The target was a DUF4440 domain-containing protein.

Target sequence: MKKTILCLLFAGLAAAGFAQSKAEQQVADAVSAWRKAMIDADKTALDGLLAAELSYGHSSGKIEDKAMLLTSISTGQSDFITMDLTEQTIKMAGKTAIVRHKLAGDIQDGGKPGNVKLLVLQIWQKQGAGWKLLARQAVRQP

Starting binder: QQQHLSPKERKRQQWKEKNKELREKMEQFEQREPQMNEGEEQAMNEFLKQYGYKDYQDYLKAQENF

Backbone model:
Amino acid sequence: MKKTILCLLFAGLAAAGFAQSKAEQQVADAVSAWRKAMIDADKTALDGLLAAELSYGHSSGKIEDKAMLLTSISTGQSDFITMDLTEQTIKMAGKTAIVRHKLAGDIQDGGKPGNVKLLVLQIWQKQGAGWKLLARQAVRQP
Amino acid sequence: QQQHLSPKERKRQQWKEKNKELREKMEQFEQREPQMNEGEEQAMNEFLKQYGYKDYQDYLKAQENF
Repeated sequence: MKKTILCLLFAGLAAAGFAQSKAEQQVADAVSAWRKAMIDADKTALDGLLAAELSYGHSSGKIEDKAMLLTSISTGQSDFITMDLTEQTIKMAGKTAIVRHKLAGDIQDGGKPGNVKLLVLQIWQKQGAGWKLLARQAVRQP
Repeated sequence: QQQHLSPKERKRQQWKEKNKELREKMEQFEQREPQMNEGEEQAMNEFLKQYGYKDYQDYLKAQENF
């Protein structure tokens, strides 16, 4: 009985740790898919990654909803040419994931090349079988 | 060589080349701040005009859409 209880508790702790690690990996994969969709200007892939309630904040303080962001990507008004995400952290809070990373990227905006270095917050929410980007805010890295 | 790239891939490669030139040069200029003299500042602004930017402050504004 004592050994059985200890084994169940140990197995329970291992399973909980495995489930948390899996959820974190699922969120990391969603972030990676978001990165790829943004670089590729893949509206279909991006549509599948964005929550209907999306609030997408640019470093200027400009806010786009899902439809606006998808339009911006589709028209090629603003593009990420490259995107390197570093110092990424993921904090799980139930069905919510708080992601922070540094973003460095080559961009084009209105036909002019540029580059950005940003500090980014992303909020991901599990909706059905997948994770959706619910909110994002960037600020220029000092 | 271009026959192996789709139109989208060709566009992206062209942007990478243009962005590489801009990024590398601007990194050199920015390493000089705040020690940049008026001649260096003018050279930076003239370089930026090749890319459609009025001056350094205009260049920094482009980041605001990301």

All structures and binding effects described here were computed, not measured.

## Mutant 1: K20Q and E64P

K20Q with E64P seemed to diminish predicted affinity, so the starting binder remained the template. Binder position 20 made no steady contact either way. The binder's Glu64 had hydrogen-bonded through its backbone to target Ser60, whereas proline lay against target Ile107 and Asp109. Proline lacks an amide hydrogen and restricts the backbone, making it the likelier culprit.

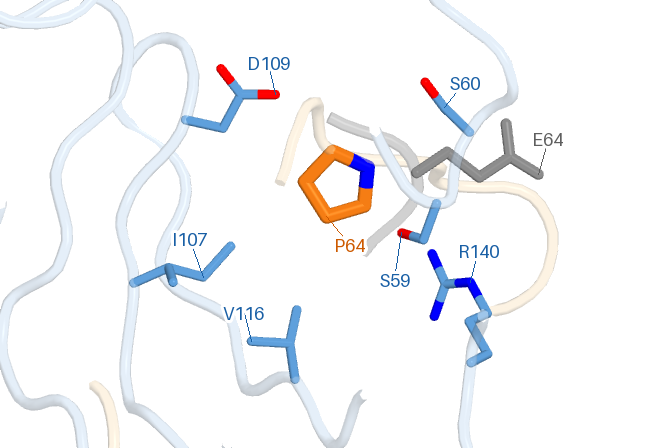
E64P, with the old side chain in gray, the new in orange, and target residues including Ser60, Ile107 and Asp109 in blue. The close-ups each come from a single predicted structure, whose polar contacts are dashed; the description keeps to bonds found in a majority of the models.

## Mutant 2: Q63L

Carrying Q63L, the modelled complex appeared more stable, and this mutant became the template. In the binder's third helix, Gln63 had touched target Asn115 and Val116. Leucine kept both and added target Ile107 and Gly114, while a backbone hydrogen bond to target Ser59 disappeared. A nonpolar side chain probably suited the isoleucine and valine on these strands better than an amide did.

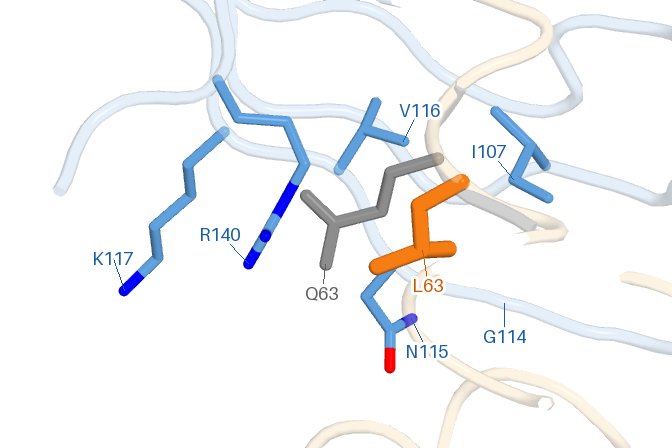
Q63L beside target Ile107, Gly114, Asn115 and Val116.

## Mutant 3: R23A and F66L

As for R23A with F66L, the binder ended up binding far worse in the prediction, and could not be placed reliably on the target. In the template, Arg23 had formed a salt bridge with target Asp106, and the terminal Phe66 had nestled among target Ser78, Asp79, Phe80, Ile107 and Val116. Removing either the charge or the ring could have been responsible.

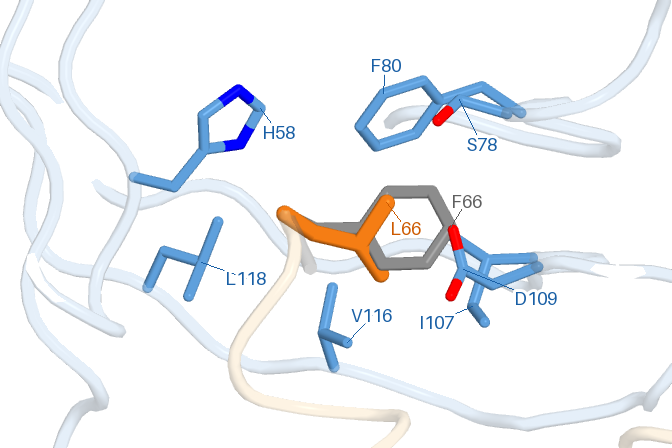
F66L with target Ser78, Phe80, Ile107 and Val116.

## Mutant 4: Y56D and E64A

With Y56D and E64A in place, predicted binding rose, and both were carried forward. Binder position 56 had no lasting contact before or after. Alanine at 64 preserved the backbone hydrogen bonds to the target's Ser59–Ser60 loop, suggesting that glutamate's side chain was dispensable. Elsewhere, binder Arg12 gained a salt bridge to target Asp40, but the local contacts did not explain the improvement.

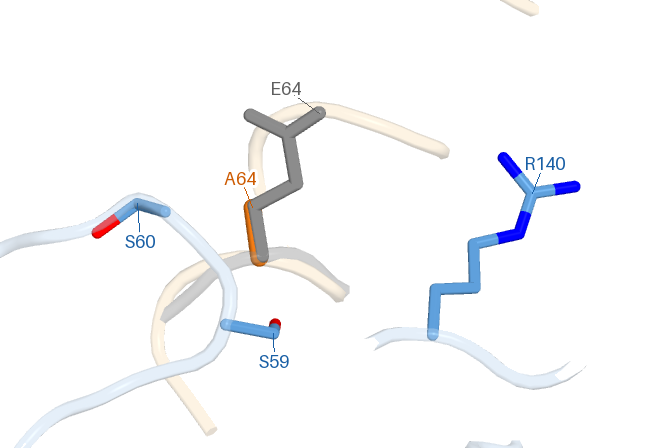
E64A near target Ser59, Ser60 and Arg140.

## Mutant 5: R23N and F66L

My read on R23N with F66L was a large loss in predicted affinity. Again, no trustworthy binding arrangement emerged. Asparagine could not replace arginine's charge opposite target Asp106, and leucine offered less surface than phenylalanine to target Phe80 and Ile107. With the same two positions changed together, their effects remained entangled.

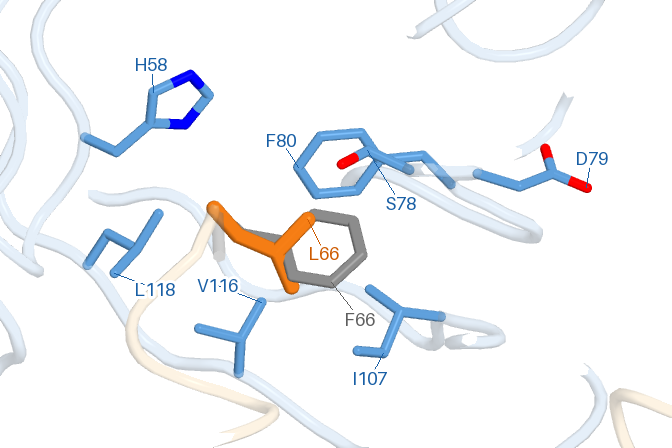
F66L among target Ser78, Asp79, Phe80 and Ile107.

## Mutant 6: W15Y and R23S

W15Y with R23S seemed to lower computed affinity. In the binder's first helix, Tyr15 retained tryptophan's contacts with target Ile81, Gln108 and Pro113 and hydrogen-bonded to the Ile107 backbone, but lost Gly111 and Lys112. Binder Ser23 only grazed target Asn115, and the salt bridge to Asp106 was gone. Either smaller side chain might have accounted for the decline.

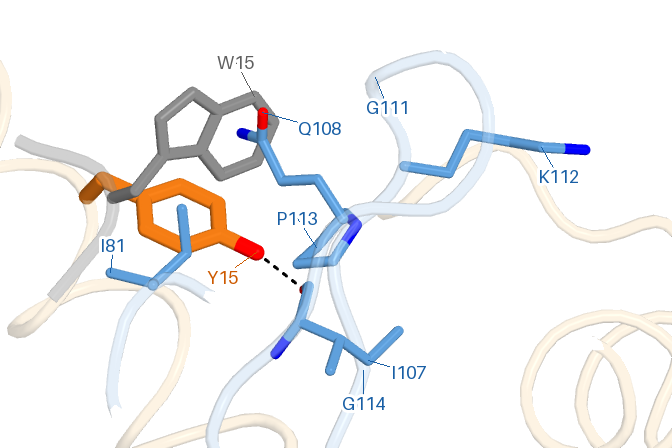
W15Y with target Ile81, Ile107, Gln108 and Pro113.

## Mutant 7: L63V and F66R

Carrying L63V and F66R, the modelled complex appeared far less stable than the template. Binder Val63 reached only target Ile107, giving up Gly114, Asn115 and Val116. Binder Arg66 formed a salt bridge with target Asp109, yet lay against the hydrophobic Phe80, Ile107, Val116 and Leu118. I suspect that partly burying a charge, together with valine's shorter reach, outweighed the new polar bonds.

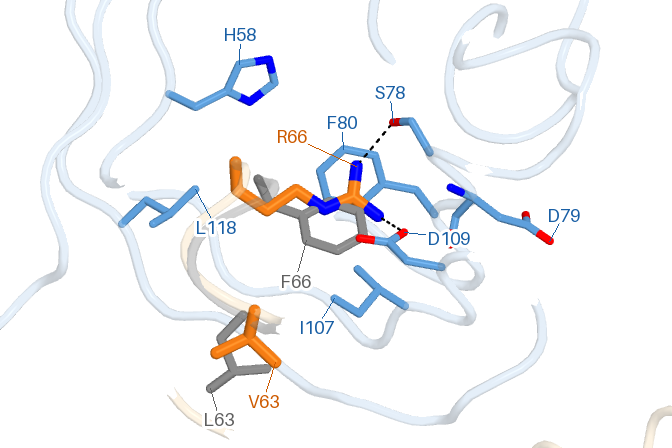
F66R and L63V with target Phe80, Ile107, Asp109 and Leu118.

## Mutant 8: L22H and R23L

As for L22H with R23L, predicted binding ended up much weaker. Binder His22 still touched target Pro113, as leucine had. Binder Leu23 rested against target Asp106, Pro113 and Gly114, but without the salt bridge to Asp106 or the backbone hydrogen bond to Asn115. Both changes looked mismatched, with a polar ring facing proline and a hydrocarbon facing a carboxylate.

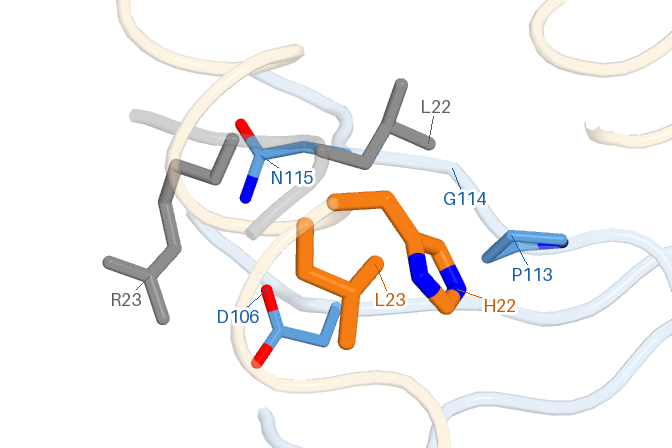
R23L and L22H beside target Asp106, Pro113, Gly114 and Asn115.

## Mutant 9: L60E

With L60E in place, computed binding stayed about level, and the template was kept. Binder Leu60 had only brushed target Arg140, whereas glutamate formed a salt bridge with it. Charged groups must shed some water to pair, and that cost may have cancelled the benefit.

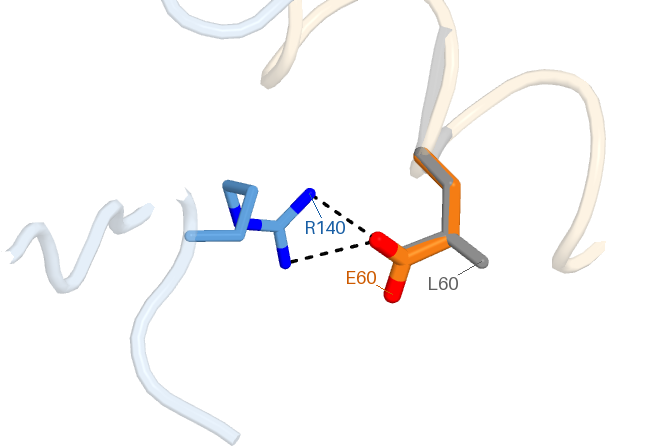
L60E and target Arg140.

## Mutant 10: W15R and L22F

My read on W15R with L22F was a gain in predicted affinity, and both entered the template. Binder Arg15 exchanged tryptophan's broad packing for a salt bridge with target Asp79. Binder Phe22 covered target Gly114 as well as Pro113, and binder Asn19 gained a hydrogen bond to target Gln108. The charge pair and the larger nonpolar face were both plausible contributors, but neither mutation was tested alone.

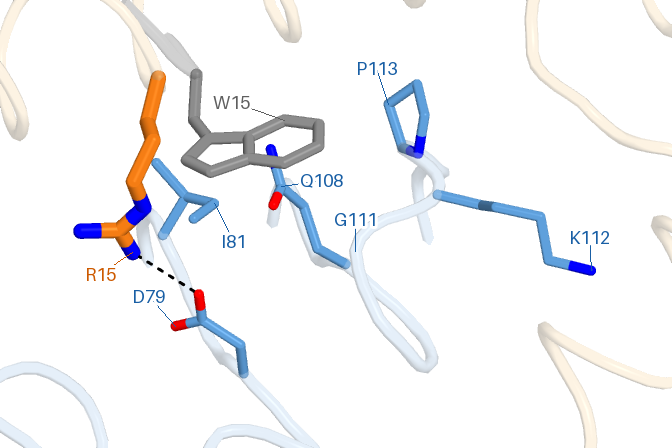
W15R with target Asp79, Ile81, Gln108 and Pro113.

## Mutant 11: A64E and F66Y

A64E with F66Y seemed to leave predicted affinity intact, and neither was adopted. Binder Glu64 held the same backbone bonds to target Ser59 and Ser60 as alanine. Binder Tyr66 preserved the ring's packing against target Phe80 and Ile107 and added hydrogen bonds to Asp109 and the Gln108 backbone. The site apparently accepted another aromatic residue, with no evident reward for the hydroxyl.

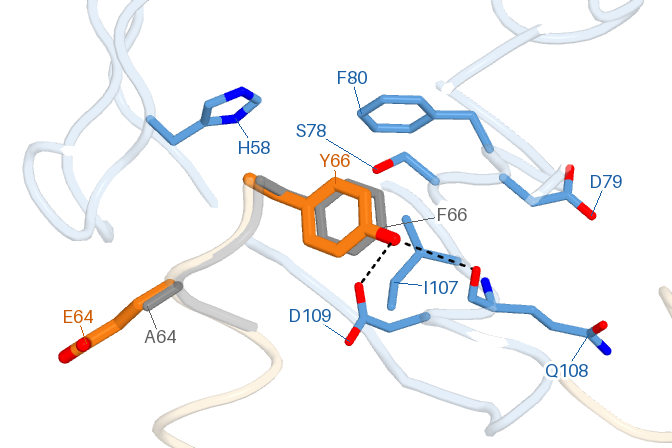
F66Y and A64E with target Phe80, Ile107, Gln108 and Asp109.

## Mutant 12: L60D and N65S

Carrying L60D and N65S, the modelled complex appeared about as stable as the template, which stayed unchanged. Binder Asp60 paired with target Arg140. Binder Ser65 lost asparagine's hydrogen bond to target Asp109 but kept the backbone bond to His58. The effects may have cancelled, although the neutral L60E result suggested that both were simply small.

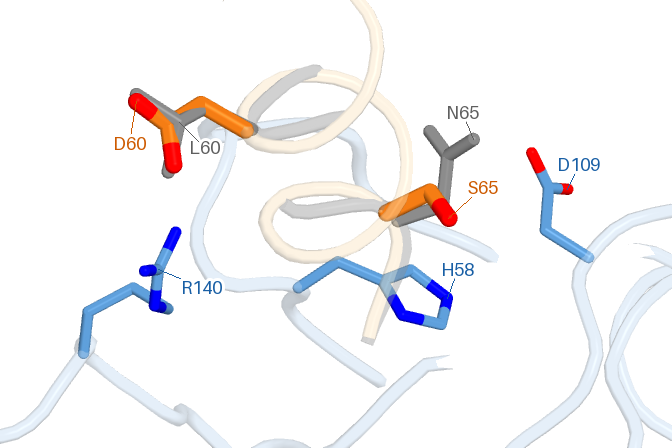
N65S and L60D near target His58, Asp109 and Arg140.

## Mutant 13: K16R and Y53A

As for K16R with Y53A, the binder ended up with far poorer computed binding. Its Arg16 touched target Ile81 just as lysine had. Tyr53, in a binder loop, had packed against target Lys112 and Pro113 and hydrogen-bonded to their backbones, and alanine kept none of this. Losing the ring and its hydroxyl was the more likely cause.

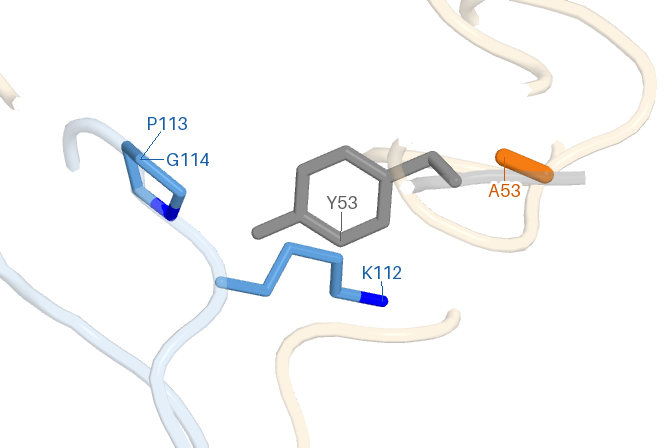
Y53A beside target Lys112, Pro113 and Gly114.

## Mutant 14: F66T

With F66T in place, predicted binding fell. Binder Thr66 kept the backbone hydrogen bond to target Arg136, added one to His58 and touched Val116, but lost the packing against Ser78, Phe80, Ile107 and Asp109. This single mutation isolated the value of phenylalanine, which probably filled a largely hydrophobic site that small, polar threonine could not.

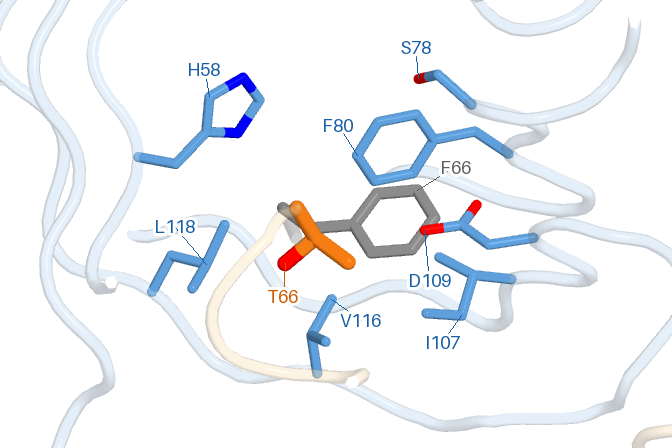
F66T among target His58, Phe80, Ile107 and Val116.

## Mutant 15: M36L and L60E

My read on M36L with L60E was no real difference in expected affinity, so neither was retained. Position 36, in a binder loop, had no steady target partner with either side chain. Binder Glu60 again formed a salt bridge with target Arg140, reinforcing the impression that this pairing added little.

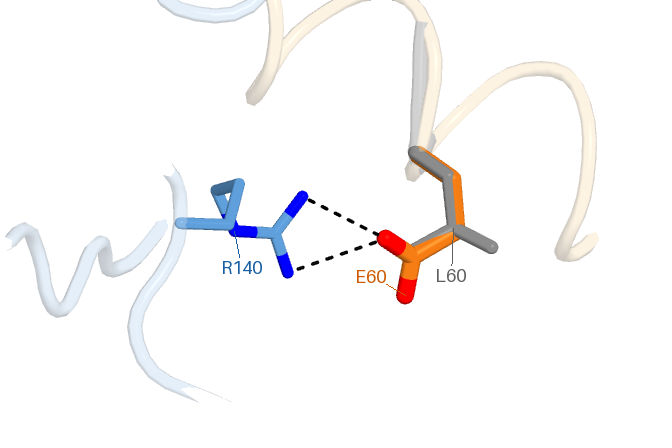
L60E opposite target Arg140.

## Mutant 16: K18Y and G52Q

K18Y with G52Q seemed to diminish predicted affinity sharply, leaving the binder's placement uncertain. In the template, Lys18 had leaned on target Pro113, while Gly52 had scarcely reached target Lys112. Tyrosine might have crowded the interface, or the binder loop might have needed glycine's flexibility, but there were no reliable new contacts to judge by.

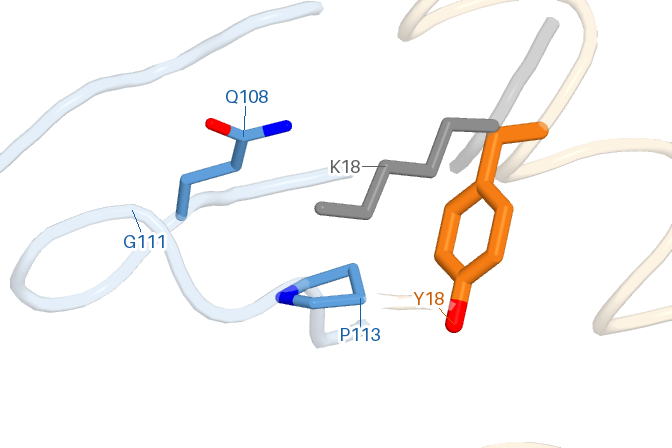
K18Y, laid onto the template's pose, with target Gln108, Gly111 and Pro113.

## Mutant 17: R15F

Carrying R15F, the modelled complex appeared less stable than the template. Binder Phe15 touched target Gln108 but gave up the salt bridge to Asp79. Binder Arg12 took over that pairing without restoring the predicted binding, suggesting that the charge was more useful at position 15, or that phenylalanine fitted there poorly.

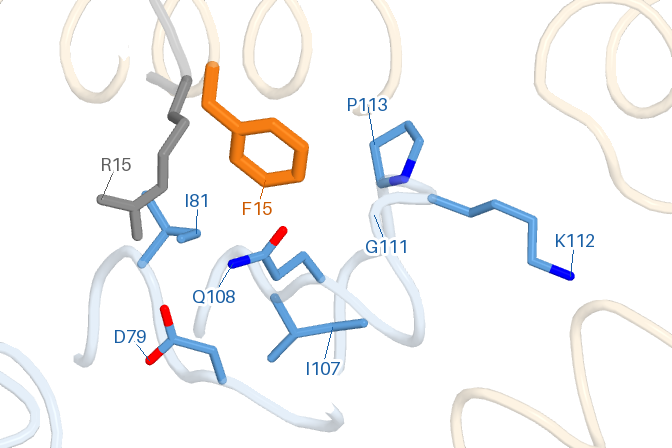
R15F with target Asp79, Ile81 and Gln108.

## The final design

The best design was mutant 10, which carried W15R, L22F, Y56D, Q63L and E64A. It was predicted to bind far better than the starting binder, with a confidently modelled interface.

Final binder: QQQHLSPKERKRQQRKEKNKEFREKMEQFEQREPQMNEGEEQAMNEFLKQYGYKDDQDYLKALANF

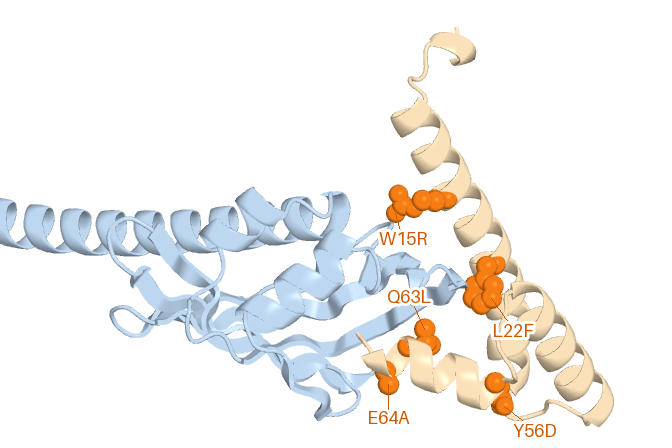
The whole final complex, with the target in pale blue, the binder in pale orange and the side chains that differ from the start as orange spheres.

## What the predictions favored

At the binder's C-terminal end, the predictions favored leucine at 63 against target Gly114 and Val116, and an aromatic ring at 66 against target Phe80 and Ile107. Single mutations supported both choices. Binder position 64 held the target's Ser59–Ser60 loop mainly through its backbone, accepting alanine or glutamate.

Around target Pro113, the preferred binder offered a large nonpolar residue at 22 and tyrosine at 53. Its Asn19, never mutated, hydrogen-bonded to the neighboring target backbone. Arginines at binder positions 15 and 23 met target Asp79 and Asp106, respectively. Every mutant lacking Arg23 fared worse, although each carried a second mutation.

The predictions argued against threonine at binder position 66 and phenylalanine at 15. Less certainly, since these came in pairs, they disfavored leucine or arginine at 66, valine at 63, proline at 64, alanine at 53, and K18Y with G52Q. An acid at 60 reached target Arg140 without improving predicted binding, so a new salt bridge was not in itself a reason to keep a mutation.